# Editing a minibinder against a bacterial cytidine deaminase

The target is a cytidine deaminase from a Candidatus Saccharibacteria bacterium, and the sequence may cover just one domain of it.

Target sequence: MTQDNVFIAPLKKLAKASKAQLGGVACFVLKNGAIISSGLNHNPTGKPMEMLVDGKLVSRPEVVHAEVAAIQAATANGVDLADATLLLTMSPCIKCAQQIVKTDIARVHYLYEWWDKAGLDTLRAANVKVKKVRQEK

The binding site combines a helical stretch near the target's N-terminus with neighbouring strands and loops. A 90-residue minibinder meets it with its first and second helices.

Starting binder: DDDDDDDDEETKEKLSKYIDGLLDFLEKALESGDPDRISAAQGIMLDTIAAIKKEYGSEEQLKRIREIVEKHKENIDKDFYEEVMKLLEQ

Here is the predicted structure of the unmutated complex.
Amino acid sequence: MTQDNVFIAPLKKLAKASKAQLGGVACFVLKNGAIISSGLNHNPTGKPMEMLVDGKLVSRPEVVHAEVAAIQAATANGVDLADATLLLTMSPCIKCAQQIVKTDIARVHYLYEWWDKAGLDTLRAANVKVKKVRQEK
Amino acid sequence: DDDDDDDDEETKEKLSKYIDGLLDFLEKALESGDPDRISAAQGIMLDTIAAIKKEYGSEEQLKRIREIVEKHKENIDKDFYEEVMKLLEQ
């Protein structure tokens, strides 16, 4: 019965609202038991999230990742990120990790691990605590 | 430090506090005008009502949900509104 456990199911539902065919990703920014910001992977241009390259569906380069969307929304609203926890459906890639380490976010918790561990390694090197969340019920 | 703790007897109070945080999020999502966030918030609110009714929350939180849904009645699906009102009458 941790803070993460309460928000797992809501986070998954938010992720399912994404228009990404390759998979929705969602982020909550948690502080003091509250969701102080949120993000959903999206295409800010209004175009589809993916395109075909050599017959394979790939993400468009302008797509904004959930964690970056959440950080940008927090920053735009003057929200203090110090000692906050990111709760993510998917562990961050290296580029998103580099954005996270520029903030005062203290922890990154995730449900599923991305195959490329460079993002998690970047967070650990910057002393951001990382945790794969145990999913119950 | 890890946040992997197993709470015992204080769990209901902590869960109620977290439910309040979730309701804050849901209210903002319904205010957003973003159809994707509104659609997700409706599903999340139904789950939240269920959690409150299973003794994790309070009548005050159900009253708050009624107020949120009535405030945003014109921005939410009619079927969702009717389902919430049905659940709140039980």
């Amino acid at each position: 019965m941790t803070q993460d456990n309460v928000f797992i199911a809501p986070l998954k539902k938010l992720a399912k609202a994404s228009k990404a065919q390759l998979g929705g990703v969602a982020c909550f920014v948690l502080k003091n038991g509250a969701i102080i910001s949120s993000g959903l992977n999206h295409n800010p241009t209004g175009k589809p999230m993916e395109m075909l390259v050599d017959g394979k569906l790939v993400s468009r380069p302008e797509v904004v990742h959930a964690e970056v969307a959440a950080i940008q929304a927090a920053t735009a609203n003057g929200v203090d990120l110090a000692d906050a926890t990111l709760l993510l459906t998917m562990s961050p890639c290296i580029k998103c990790a580099q954005q996270i380490v520029k903030t005062d976010i203290a922890r990154v918790h995730y449900l599923y691990e991305w195959w490329d561990k460079a993002g998690l390694d970047t967070l650990r090197a910057a002393n951001v605590k990382v945790k794969k969340v145990r999913q119950e019920k | 430090d890890d946040d992997d703790d197993d709470d015992d007897e204080e769990t209901k109070e902590k869960l109620s506090k977290y439910i309040d945080g979730l309701l804050d999020f849901l209210e903002k999502a319904l205010e957003s005008g973003d159809p994707d966030r509104i659609s997700a918030a409706q599903g999340i609110m139904l789950d939240t009502i269920a959690a409150i009714k299973k003794e994790y929350g309070s009548e005050e939180q159900l009253k708050r949900i009624r107020e949120i849904v009535e405030k945003h009645k014109e921005n939410i699906d009619k079927d969702f509104y009717e389902e919430v009102m049905k659940l709140l009458e039980q």

Every structure and outcome here is a computed view of the interface, not a laboratory measurement. Each variant makes one edit to the reference, meaning the best binder so far, and is compared with it.

## Variant 1: F25W

Does F25W help or hurt? It is predicted to hurt badly. In the binder's first helix, F25 rests against target F28, I35 and S38, a largely hydrophobic patch on the strands. With tryptophan, no reliable binding pose emerges, which suggests that this design does not readily accommodate the larger ring. The starting binder remains the reference.

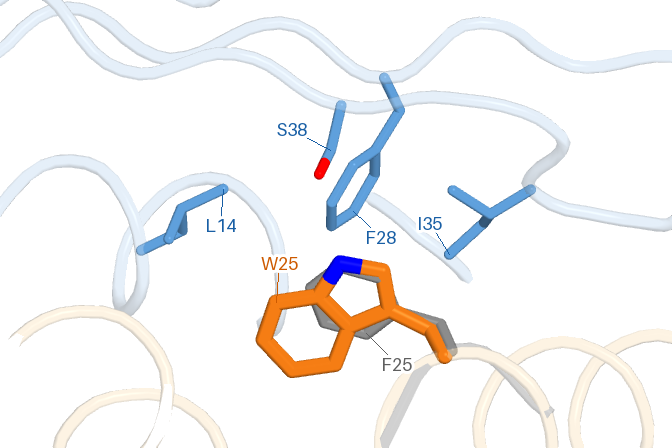
F25W overlaid on the reference pose, with the old side chain in gray, the new one in orange and target L14, F28, I35 and S38 in blue. Dashes in these pictures mark polar contacts in a single prediction; some don't hold up in repeat predictions, and the text doesn't count them.

## Variant 2: F25E

Is the interaction with the target likely to be reinforced by F25E? No, it is predicted to be severely undermined, and the binder cannot be placed with confidence. Glutamate removes the aromatic ring and would bring a charge beside target F28 and I35, where shedding its water is probably costly. F25 stays.

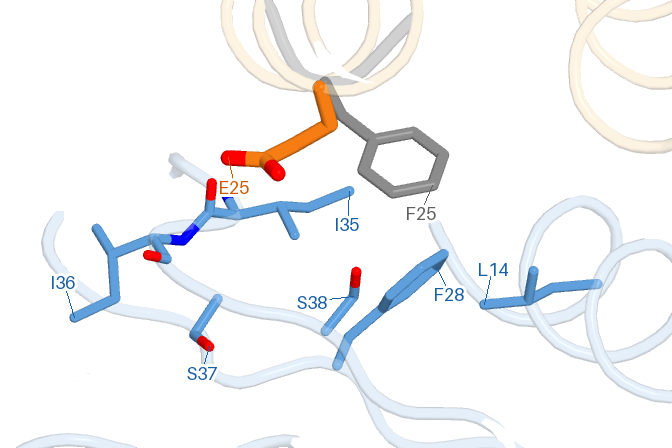
F25E overlaid on the reference pose, near target L14, F28, I35 and S38.

## Variant 3: D7F

Would D7F hurt the binder's grip on the target? Yes, modelled binding weakens sharply. Binder D7, early in the first helix, only grazes target M1, yet phenylalanine here leaves the pose uncertain. So faint a contact does not explain the loss. D7 is kept.

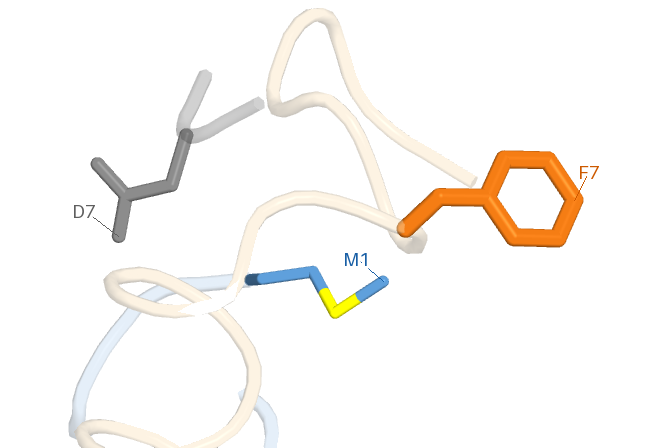
D7F overlaid on the reference pose, beside target M1.

## Variant 4: D47Y

How does D47Y look for binding? Poor; predicted binding deteriorates greatly. D47, in the binder's second helix, forms a salt bridge with target K13. Tyrosine cannot supply the negative charge, which may be why the variant has no dependable pose. The aspartate is retained.

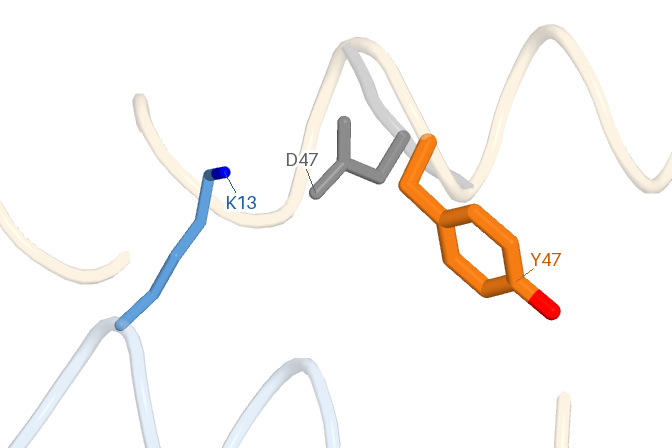
D47Y overlaid on the reference pose, beside target K13.

## Variant 5: R37N

Does R37N help or hurt? It hurts by a wide margin in the prediction. From the second helix, binder R37 hydrogen-bonds to the side chain and backbone of target S38. Asparagine gives no convincing complex; although polar, it may be too short to span the gap. The edit is dropped.

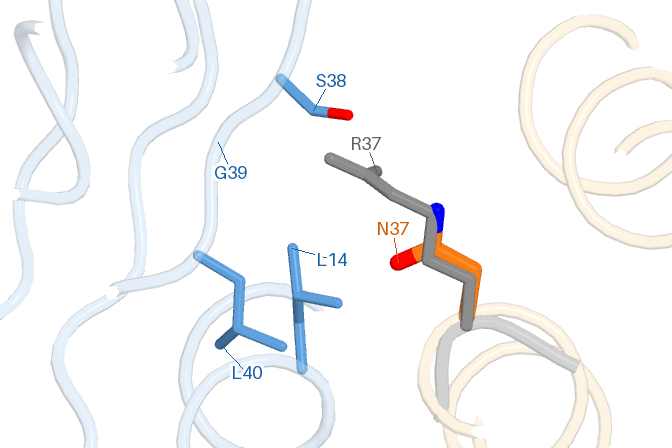
R37N overlaid on the reference pose, with target L14, S38, G39 and L40.

## Variant 6: G21A

Is G21A likely to reinforce the interaction? Yes, it is predicted to reinforce it greatly. G21, in the binder's first helix, merely brushes target G33, A34 and I35. Alanine packs against target F7 and A34, and binder F25 gains contact with target L14. The methyl group plausibly fills a small gap, and alanine also favors a helix more than glycine does. This variant becomes the reference.

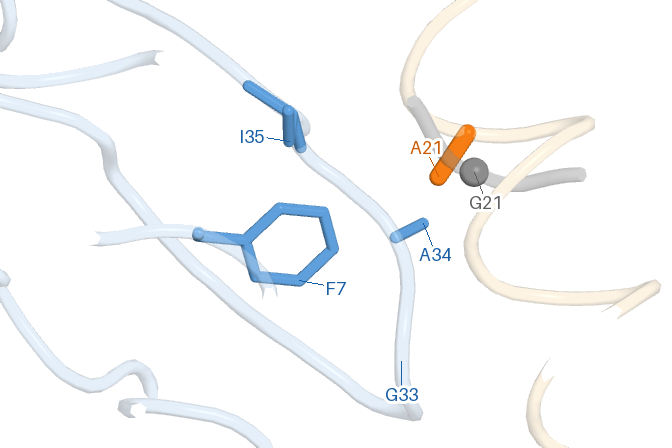
G21A with target F7, G33, A34 and I35.

## Variant 7: Y18W

Would Y18W hurt the binder's grip? Yes, binding is expected to be much weaker. Y18, in the binder's first helix, lies against target Q3, V6, F7 and G33. Tryptophan keeps V6 and F7 but loses Q3 and G33, and the binder shifts on the target. The broader ring seems a poorer match for this surface, so Y18 stays.

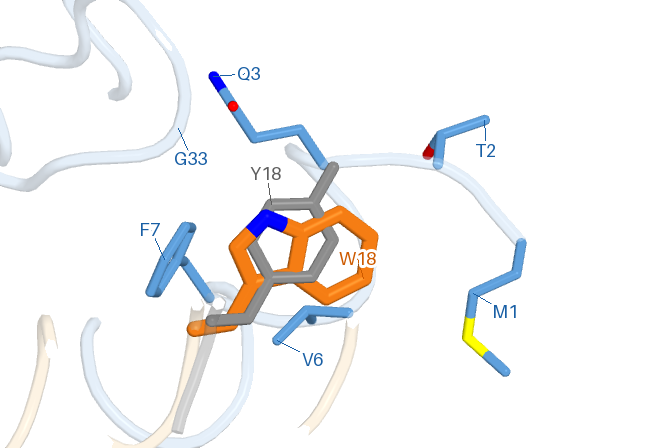
Y18W with target Q3, V6, F7 and G33.

## Variant 8: F25Y

How does F25Y look for binding? Poor, with a steep fall in computed binding. Binder F25 now touches target L14, F28, I35 and S38, whereas tyrosine yields no trustworthy pose. Its only addition is a hydroxyl at the ring's tip, which might be buried without a hydrogen-bond partner. The reference is unchanged.

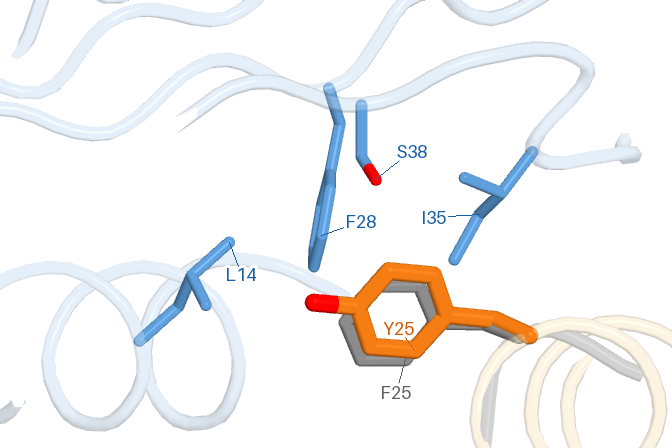
F25Y overlaid on the reference pose, with target L14, F28, I35 and S38.

## Variant 9: F25W

With A21 in the binder, does F25W help or hurt? It is again predicted to hurt badly. Phenylalanine's packing against target L14, F28, I35 and S38 gives way to an uncertain placement. Alanine one turn away is apparently not enough to make tryptophan acceptable, and F25 is kept.

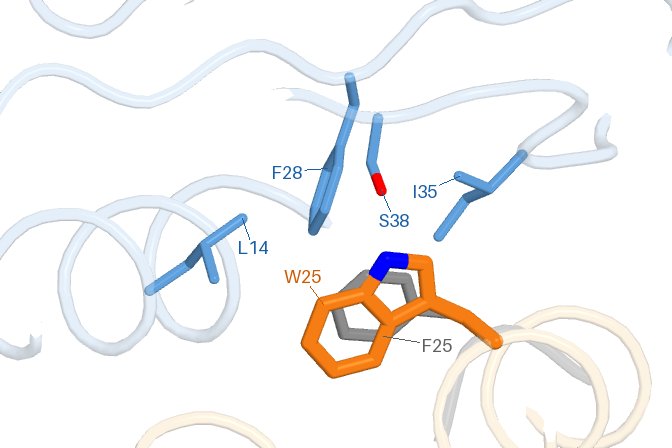
F25W overlaid on the G21A reference pose, with target L14, F28, I35 and S38.

## Variant 10: R37Y

Is the interaction likely to be reinforced by R37Y? Yes, the modelled gain is large. Binder R37 offers hydrogen bonds to target S38. Tyrosine also bonds to S38, reaches the backbone of target G39, and packs against L14 and S38. Its rigid ring and hydroxyl appear to suit a spot where nonpolar surface adjoins polar groups.

Elsewhere, binder D36 gains packing against target L40, while binder L22 loses target F7 and binder F25 loses target L14. The new reference carries G21A and R37Y.

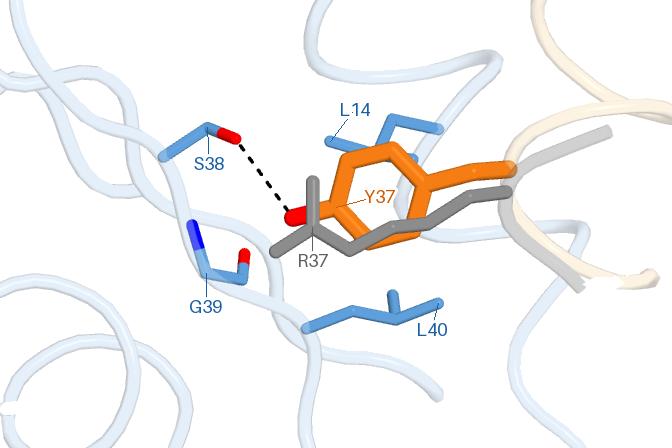
R37Y with target L14, S38, G39 and L40.

## Variant 11: D36W

Would D36W hurt the binder's grip? Yes, it is predicted to loosen it drastically. Binder D36, in the second helix, sits against target A17 and L40 and forms a salt bridge with K19. Tryptophan leaves no clear pose, possibly because it removes the charge, adds bulk, or both. D36 stays.

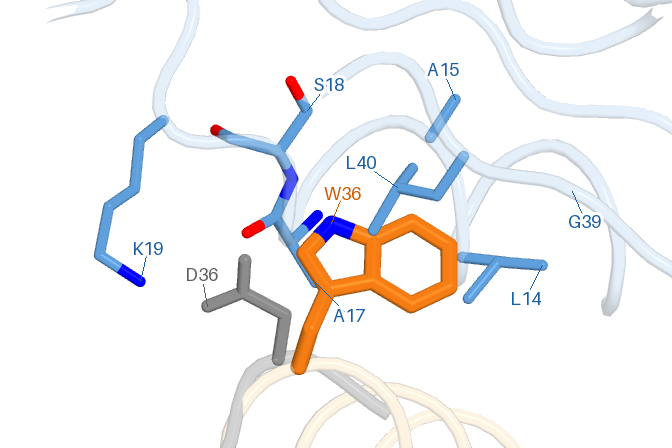
D36W overlaid on the reference pose, near target A17, K19 and L40.

## Variant 12: F25W

How does F25W look in a binder with both A21 and Y37? Unremarkable, with predicted binding about unchanged. Tryptophan keeps phenylalanine's contacts with target F28, I35 and S38, adds L14, and hydrogen-bonds to S38. Binder Y37 meanwhile loses its packing and hydrogen bond with S38 and bonds to the backbone of target L40.

These gains and losses may cancel. The earlier F25W variant with A21 differs only at position 37, so tolerance of tryptophan here depends on R37Y. With no clear benefit, the reference keeps F25.

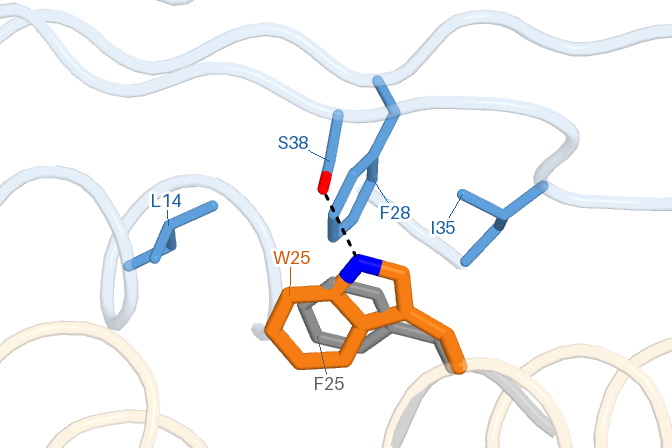
F25W in the G21A, R37Y binder, with target L14, F28, I35 and S38.

## Variant 13: I44F

Does I44F help or hurt? It hurts computed binding severely. I44, in the binder's second helix, nestles against target P10 and K13. Phenylalanine is also hydrophobic but produces no reliable pose, suggesting that size and shape matter against this target helix. I44 is retained.

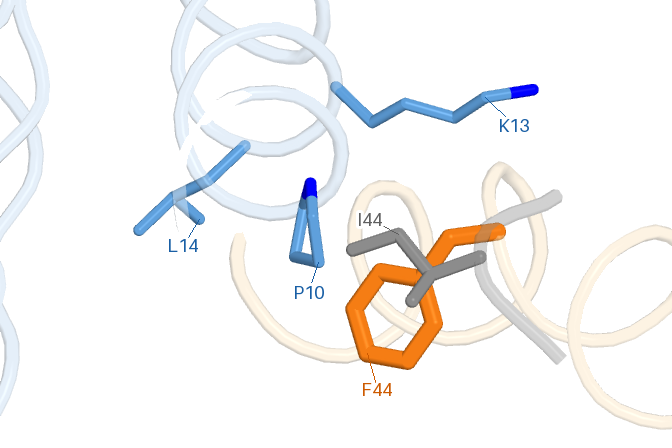
I44F with target P10, K13 and L14.

## Variant 14: I44K

Is I44K likely to reinforce the interaction? No, it is expected to undermine it heavily, and the binder's placement becomes doubtful. Lysine would replace compact packing against target P10 and K13 with a flexible, positive side chain, which K13 may repel. The edit is set aside.

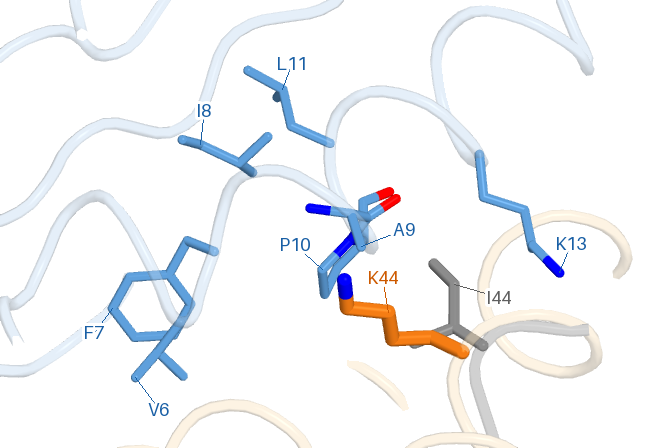
I44K overlaid on the reference pose, near target P10 and K13.

## Variant 15: D36R

Would D36R hurt the binder's grip? Yes, predicted binding is far weaker, with no well-defined complex. Arginine reverses the charge that pairs with target K19 and adds length beside target A17 and L40. Together with D36W, this points to a preference for a small acidic residue, so D36 remains.

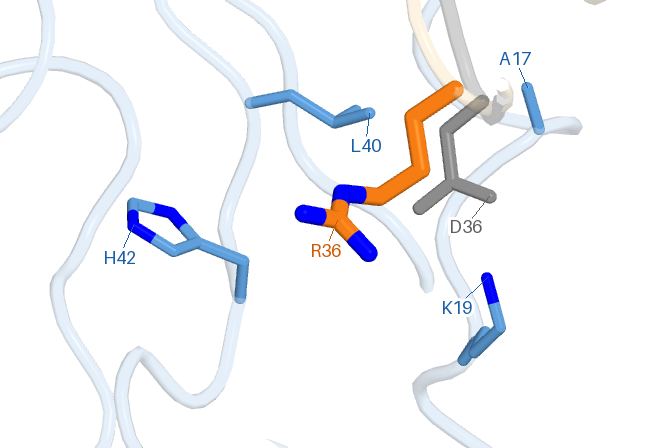
D36R overlaid on the reference pose, with target A17, K19, L40 and H42.

## Variant 16: D4V

How does D4V look for binding? Neutral, as modelled binding holds roughly steady. Near the start of the binder's first helix, neither aspartate nor valine makes lasting contact with the target. Binder L15 loses its contact with target M1 at no evident cost. The edit is not carried forward.

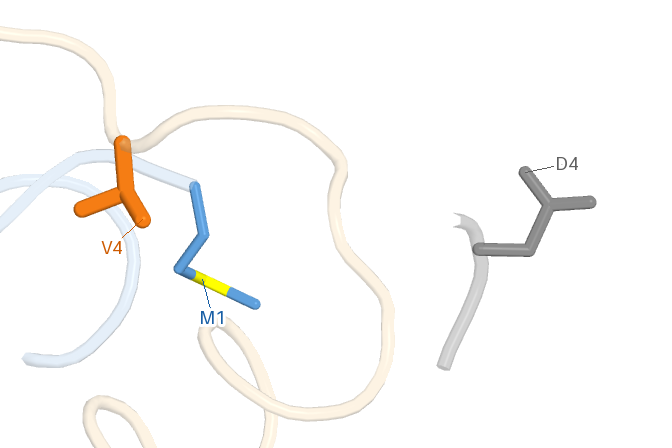
D4V with target M1, the reference binder overlaid on the variant's pose.

## The final design and what the target wants

The best design carries G21A and R37Y. It is predicted to bind far better than the starting binder, and its interface is modelled with confidence.

Final binder: DDDDDDDDEETKEKLSKYIDALLDFLEKALESGDPDYISAAQGIMLDTIAAIKKEYGSEEQLKRIREIVEKHKENIDKDFYEEVMKLLEQ

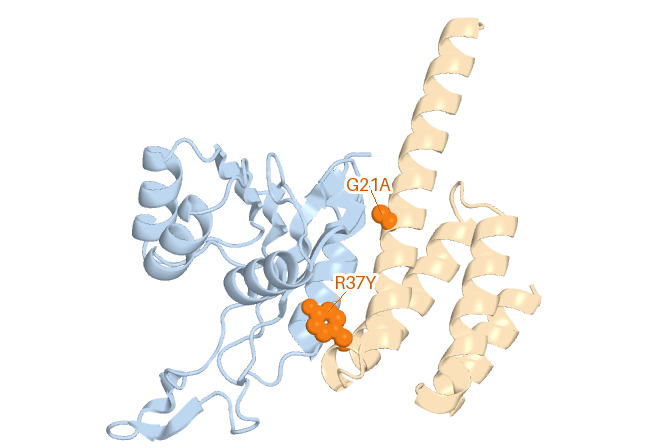
The final complex, with the target in pale blue, the binder in pale orange and the G21A and R37Y side chains as orange spheres.

On the binder's first helix, the predictions favor tyrosine at 18 against target Q3, V6, F7 and G33, alanine at 21 against target F7, and phenylalanine at 25 on target F28, I35 and S38. On the second, they favor aspartates at 36 and 47 opposite target K19 and K13, and a branched aliphatic residue at 44 against target P10 and K13. At 37 they favor tyrosine, which both packs against target L14 and hydrogen-bonds to S38 and G39. Binder L15, L22 and A40 add nonpolar contacts with target M1, P10 and L14, respectively, though no variant edits them.

The predictions argue against putting a charge at 25 or 44, replacing the salt-bridging aspartates, shortening 37 to asparagine, or placing bulkier rings at 18 and 44. At 25 they disfavor tyrosine and tolerate tryptophan only alongside Y37, without clear gain. They also disfavor phenylalanine at 7, for reasons the contacts do not reveal.